Engineer: What is the target, and where does the binder sit?

Analyst: It is a bacterial toxin 50 domain-containing protein from Gordonia sp. The binder, a nanobody, sits against a helical stretch and neighbouring loops. Structures and outcomes alike are computed, with every shift in binding coming from a model's assessment of predicted interfaces rather than from measurement.

Engineer: The target sequence is MSKPRSRLISKPDHEFATVKGFTTAIHFGKQAKHLPGQLNYDATKSTITIGITRLQTLVELKAGTGRWEGRAGNKAVIDFGEVIGKHRDPKTGRSADTDRGTVHYSKTGAHVVPAAPNPRKGVHP

The starting nanobody, numbered sequentially rather than by an antibody scheme, is QVQLVESGGGLVQAGGSLRLSCAASGFTSSDYATWWYRQAPGKEREWVAAILNDGDREWYADSVKGRFTISRDNAKNTVYLQMNSLKPEDTAVYYCNVKLIAATIGLKNYWGQGTQVTVSA

Here is the predicted structure of the unmutated complex.
Amino acid sequence: MSKPRSRLISKPDHEFATVKGFTTAIHFGKQAKHLPGQLNYDATKSTITIGITRLQTLVELKAGTGRWEGRAGNKAVIDFGEVIGKHRDPKTGRSADTDRGTVHYSKTGAHVVPAAPNPRKGVHP
Amino acid sequence: QVQLVESGGGLVQAGGSLRLSCAASGFTSSDYATWWYRQAPGKEREWVAAILNDGDREWYADSVKGRFTISRDNAKNTVYLQMNSLKPEDTAVYYCNVKLIAATIGLKNYWGQGTQVTVSA
């Protein structure tokens, strides 16, 4: 029998960051459509090529930056400073590495869709 | 049961160094990020540094970049924060935090108790 376990020490007053009242916590189900190897992965969409924990970390670090879009103000195009995935051009079907993504906020969480790379490649190493 | 224990805080003169440790136990997943946060009296908690559990990527807040180094010892399941060239404004309680994402449980935040760092002028 193991000795009595230490109580889980948690400071729940510091949750995931928020931006304009939206949580930056990733909604796994929505994100999974862009993650290879997931049951609901959709290969016809842009693909995240970094791990989910790395993606969540980057979202936490970059939240509040970038250019807000959408009529409801619930999307932001963010330069993540490193390649996060491949943007699939819907016209040609071609994919290219990108360090940009659109963060879609909702009441139930966020998800990131790779966005077209900045035409001035090399601005962010 | 996830458990995080910080150590290594103390009193040091400006210009000095300290190394903080965060020993983790009870994880069933290896895919997580470990963060250091700090909170000075009367101020909001702010992030300081973060590292992926596999150690292939780390990040630093601008205020500590070049002075602090985060690292991981996989054999000990311990994350370190080496703090050099300490300044009085680094005085705070330092907290270890683990953020875990899993398909079956969602997102979890785990926090240590904190360790006090005091930097005298």

Each step modifies the incumbent, the best design so far. The first changes G to D at position 55 in CDR2 and L to F at position 107 in CDR3. G55 has no steady contact, while L107 lies against target F16 and A25. What happens?

Analyst: The pair is predicted to boost binding, and this becomes the incumbent. The pose shifts, D55 forms a salt bridge with target R54, and F107 nestles among target F16, F28, I52, T53 and Q56. Charge pairing and a better-filled, largely hydrophobic patch could each contribute.

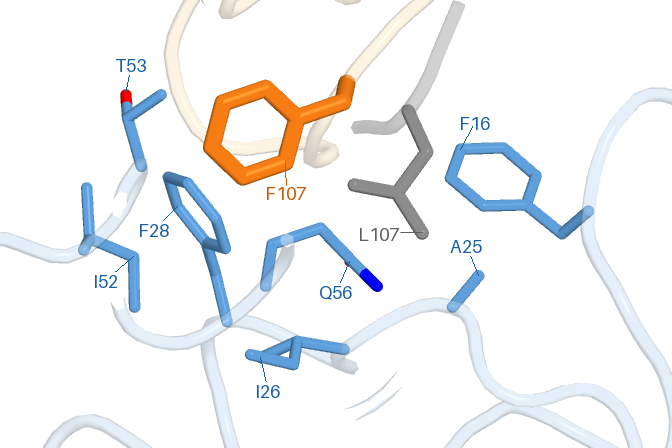
L to F at position 107 near target F16, F28 and I52, with the old side chain gray, the new one orange and target residues blue. Each close-up shows one of several predicted models, with close polar atoms joined by dashes; the description keeps to bonds found in a majority of the models.

Engineer: What about G to I at position 106 and N to W at position 109, both in CDR3? G106 grazes target F28, and N109 hydrogen-bonds to target E15.

Analyst: The modelled interaction gets weaker. W109 rests against target K11, E15 and F16 without those hydrogen bonds, I106 finds no steady partner, and F107 slips off target I52 and T53. Either loss may matter.

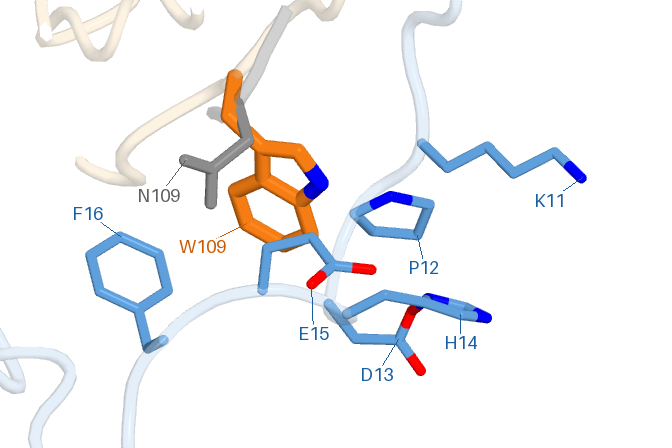
N to W at position 109 near target K11, E15 and F16, with the old binder laid onto the new pose.

Engineer: Next come A to G at position 33 in CDR1, R to D at position 57 in CDR2, and G to V at position 106. A33 brushes target T53 and T57, and G106 skims F28. Binder R57 forms a salt bridge with target E82, though it lies near the like-charged R54.

Analyst: This ranks far lower, with no reliable pose to interpret. Aspartate might repel target E82, but the three changes cannot be separated.

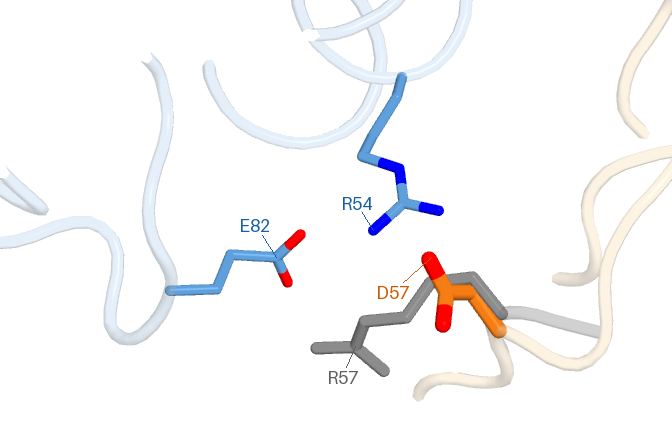
R to D at position 57 near target R54 and E82, with the variant laid onto the incumbent's pose.

Engineer: And D to S at position 31 in CDR1, A to G at position 33, and K to R at position 99 in CDR3? D31 hydrogen-bonds to target T53, A33 lightly touches the helix, and K99 pairs with target E60.

Analyst: It underperforms badly in silico, again without a trustworthy pose. Both this step and the previous one introduce G33, which might loosen CDR1, but neither isolates it.

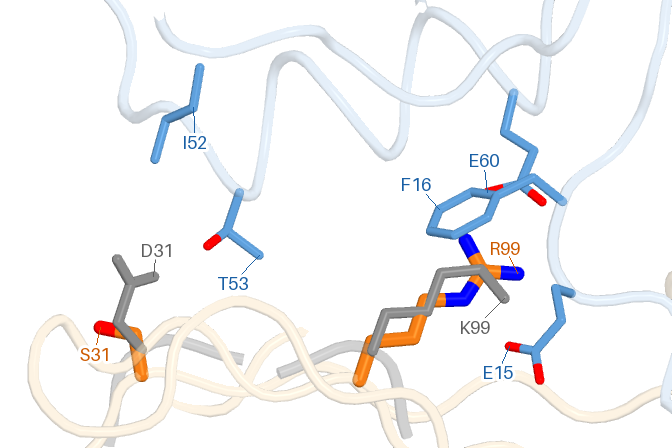
D to S at position 31 and K to R at position 99 near target T53 and E60, overlaid on the incumbent's pose.

Engineer: Take Y to F at position 32, L to P at position 52 and F to Q at position 107. Y32 grazes target T53, binder L52 rests on target T53 and R54, and F107 fills its patch.

Analyst: These are expected to reduce affinity sharply. F32 and P52 keep similar contacts, but Q107 retains only F16 from the patch, turning toward target A25 and hydrogen-bonding to the I26 backbone. Losing the ring's packing is a plausible cause, though proline could also strain CDR2.

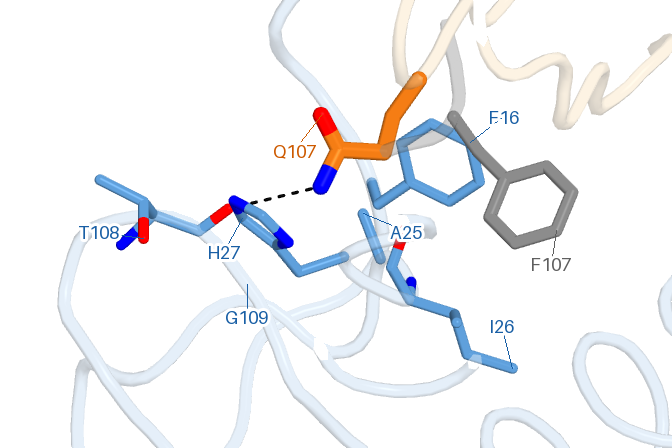
F to Q at position 107 near target F16, A25 and I26, with the old binder laid onto the new pose.

Engineer: How about K to I at position 99 and I to P at position 101? K99 has its salt bridge to target E60, and I101 leans on target F28.

Analyst: The design ranks lower. In a shifted pose, I99 meets target H14 and T53, while P101 moves to target I52 and T53. The E60 salt bridge is gone, which may be part of the cost.

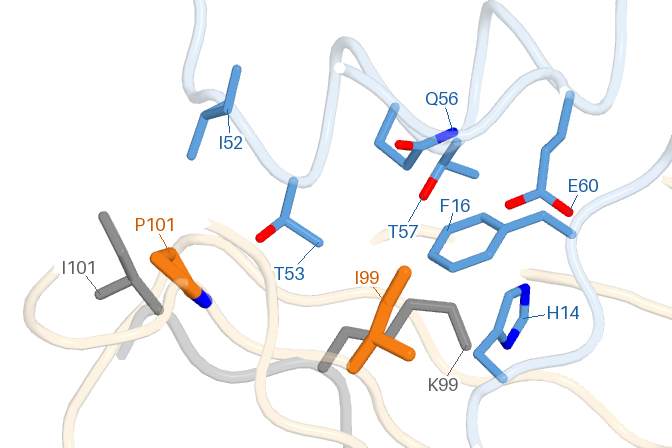
K to I at position 99 and I to P at position 101 near target H14, I52, T53 and E60.

Engineer: Now K to I at position 99 comes with L to A at position 100 and N to R at position 109. K99 pairs with target E60, L100 has no steady contact, and N109 hydrogen-bonds to target E15.

Analyst: This outperforms the incumbent in silico and replaces it. I99 lies against target F16 and Q56, and A100 makes no steady contact. R109 keeps the hydrogen bond to the E15 backbone and takes over the E60 salt bridge. That handover may let position 99 turn hydrophobic without leaving E60 unpaired, although no single change can be credited.

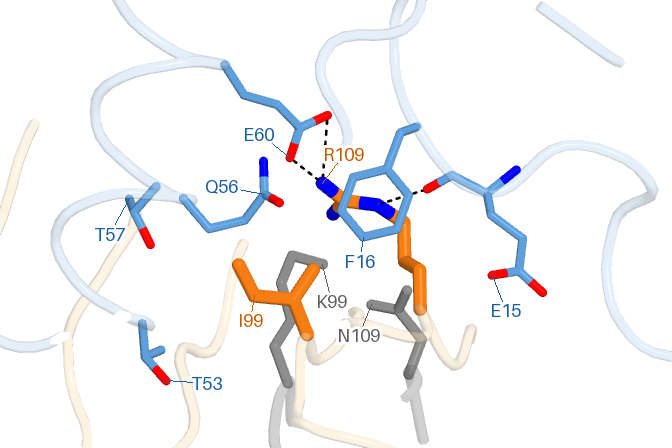
K to I at position 99 and N to R at position 109 near target E15, F16, Q56 and E60.

Engineer: What follows from S to N at position 30 and F to V at position 107? S30 has no steady partner, and F107 still occupies its patch.

Analyst: The modelled interaction gets much weaker. N30 gains no partner. V107 reaches target F16, I52 and Q56 but not F28 or T53, and binder I101 leaves F28 for I52. Valine seems too small for the space.

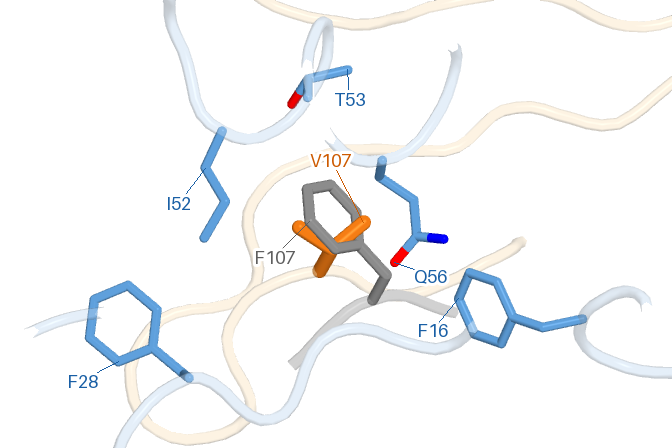
F to V at position 107 near target F16, F28, I52, T53 and Q56.

Engineer: Suppose F to V at position 107 joins L to D at position 52 and I to G at position 105. F107 sits in the patch, binder L52 touches target T53 and R54, and I105 has no steady contact.

Analyst: That ranks far lower. D52 gains a salt bridge with target R54 but loses T53, G105 only skims F28, and V107 again covers less. The added charge pair apparently cannot offset the lost packing.

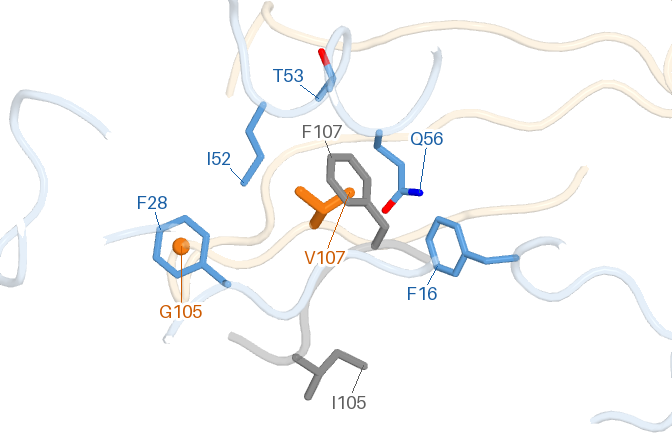
F to V at position 107 and I to G at position 105 near target F16, F28 and I52.

Engineer: And F to V at position 107 with K to A at position 108? Beside the well-packed F107, K108 just brushes target E15 and F16.

Analyst: The combination is predicted to diminish binding greatly. A108 has no steady contact, and V107 holds only target I52 and Q56. With K108 so peripheral, the missing ring is the likelier cause.

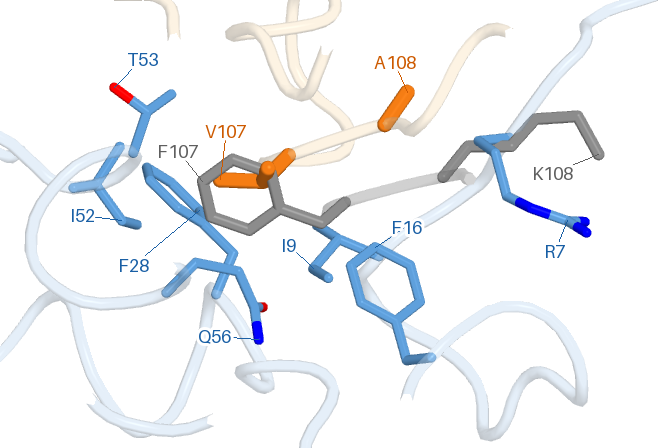
F to V at position 107 and K to A at position 108 near target F16, I52 and Q56.

Engineer: What of A to L at position 102, which has no steady contact, with F to V at position 107, in the patch?

Analyst: It underperforms heavily in silico. L102 finds no partner, and V107 keeps just target F16 and Q56. Valine never appears alone, but its similar outcome with different companions points strongly to position 107.

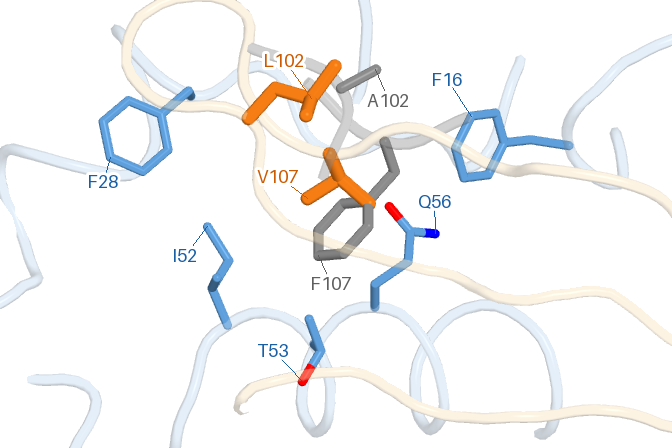
A to L at position 102 and F to V at position 107 near target F16, F28 and Q56.

Engineer: Consider W to E at position 59 in CDR2 and R to K at position 109. W59 spans target R54, T57, L58 and L61, while R109 engages target E15 and E60.

Analyst: This step is expected to reduce affinity substantially. K109 preserves both interactions, whereas E59 touches only target L61. Replacing a broad ring with a charge on this largely nonpolar helix face probably explains much of the drop.

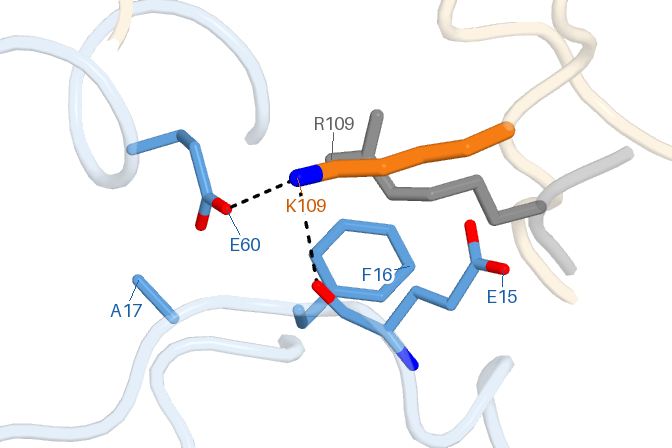
R to K at position 109 near target E15, F16 and E60.

Engineer: Then L to Q at position 52 and K to N at position 108? Binder L52 rests on target T53 and R54, and K108 grazes target E15 and F16.

Analyst: The variant ranks much lower. Q52 hydrogen-bonds to the target's R54 backbone but loses T53, and N108 has no steady contact. Leucine's nonpolar packing may be preferable, but these modest contact differences hardly explain so large a fall.

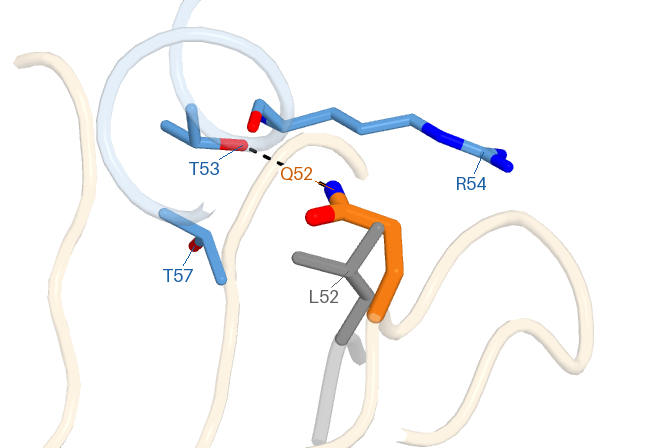
L to Q at position 52 near target T53, R54 and T57.

Engineer: How do D to E at position 55 and G to N at position 106 fare? D55 pairs with target R54, and G106 skims target F28.

Analyst: Predicted binding is essentially unchanged, so the incumbent stays. E55 keeps the salt bridge, suggesting that either acid serves, and N106 has no steady partner. F107 loses target F28, so that contact alone may not be decisive.

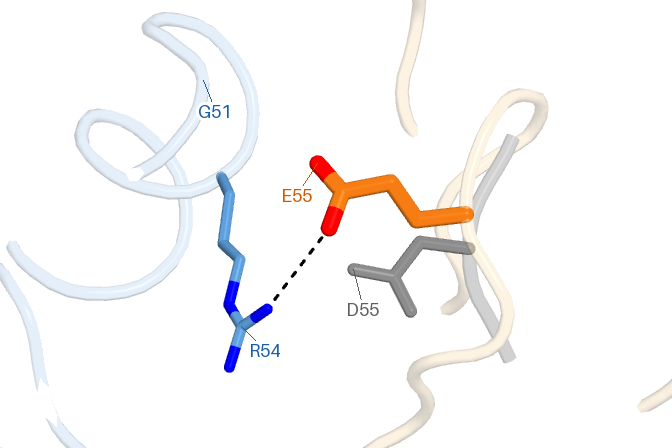
D to E at position 55 near target G51 and R54.

Engineer: What about Y to Q at position 32, G to Y at position 106 and F to K at position 107? Y32 and G106 lightly touch target T53 and F28 respectively, and F107 fills the patch.

Analyst: They are predicted to diminish binding severely, and no dependable pose emerges. Lysine's charge would suit the hydrophobic patch poorly, but that is only an inference.

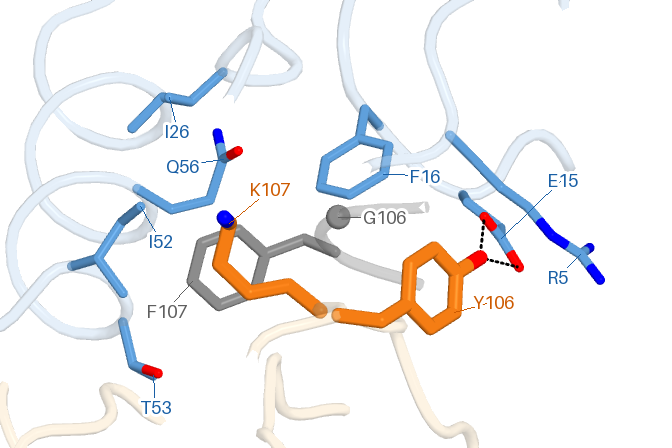
G to Y at position 106 and F to K at position 107 near target F16, I26 and I52, overlaid on the incumbent's pose.

Engineer: Which design comes out best?

Analyst: The incumbent from step seven, carrying D55, I99, A100, F107 and R109. It ranks higher than the start, with moderate confidence in its predicted interface. Its sequence is QVQLVESGGGLVQAGGSLRLSCAASGFTSSDYATWWYRQAPGKEREWVAAILNDDDREWYADSVKGRFTISRDNAKNTVYLQMNSLKPEDTAVYYCNVIAIAATIGFKRYWGQGTQVTVSA

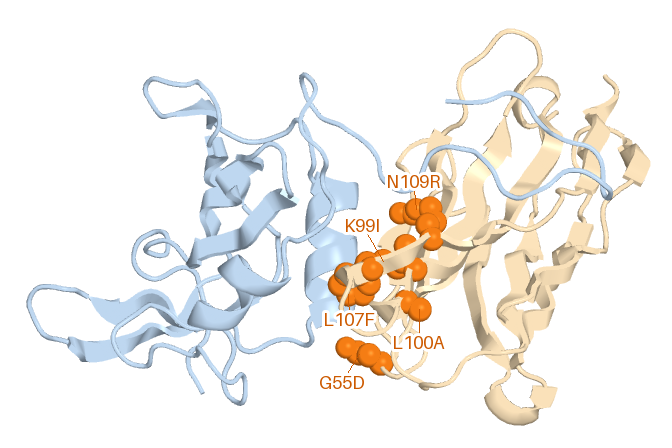
The final complex, with the target pale blue, the binder pale orange and side chains that differ from the start as orange spheres.

Engineer: So what does this target want from a binder?

Analyst: The predictions favor an aromatic ring at binder position 107, in the patch around target F16, F28 and I52, flanked by hydrophobic I99 and I101. They favor binder W59 and L52 along the helix, where the untested W35 and W47 also pack. Around that core, they favor an acid at position 55 for target R54, R57 near target E82, D31 at target T53, and a long basic side chain at position 109 for target E15 and E60. They disfavor small or polar replacements at position 107 and trading the packing at 52 or 59 for polar groups. Since the changes come in combinations, each preference remains an inference.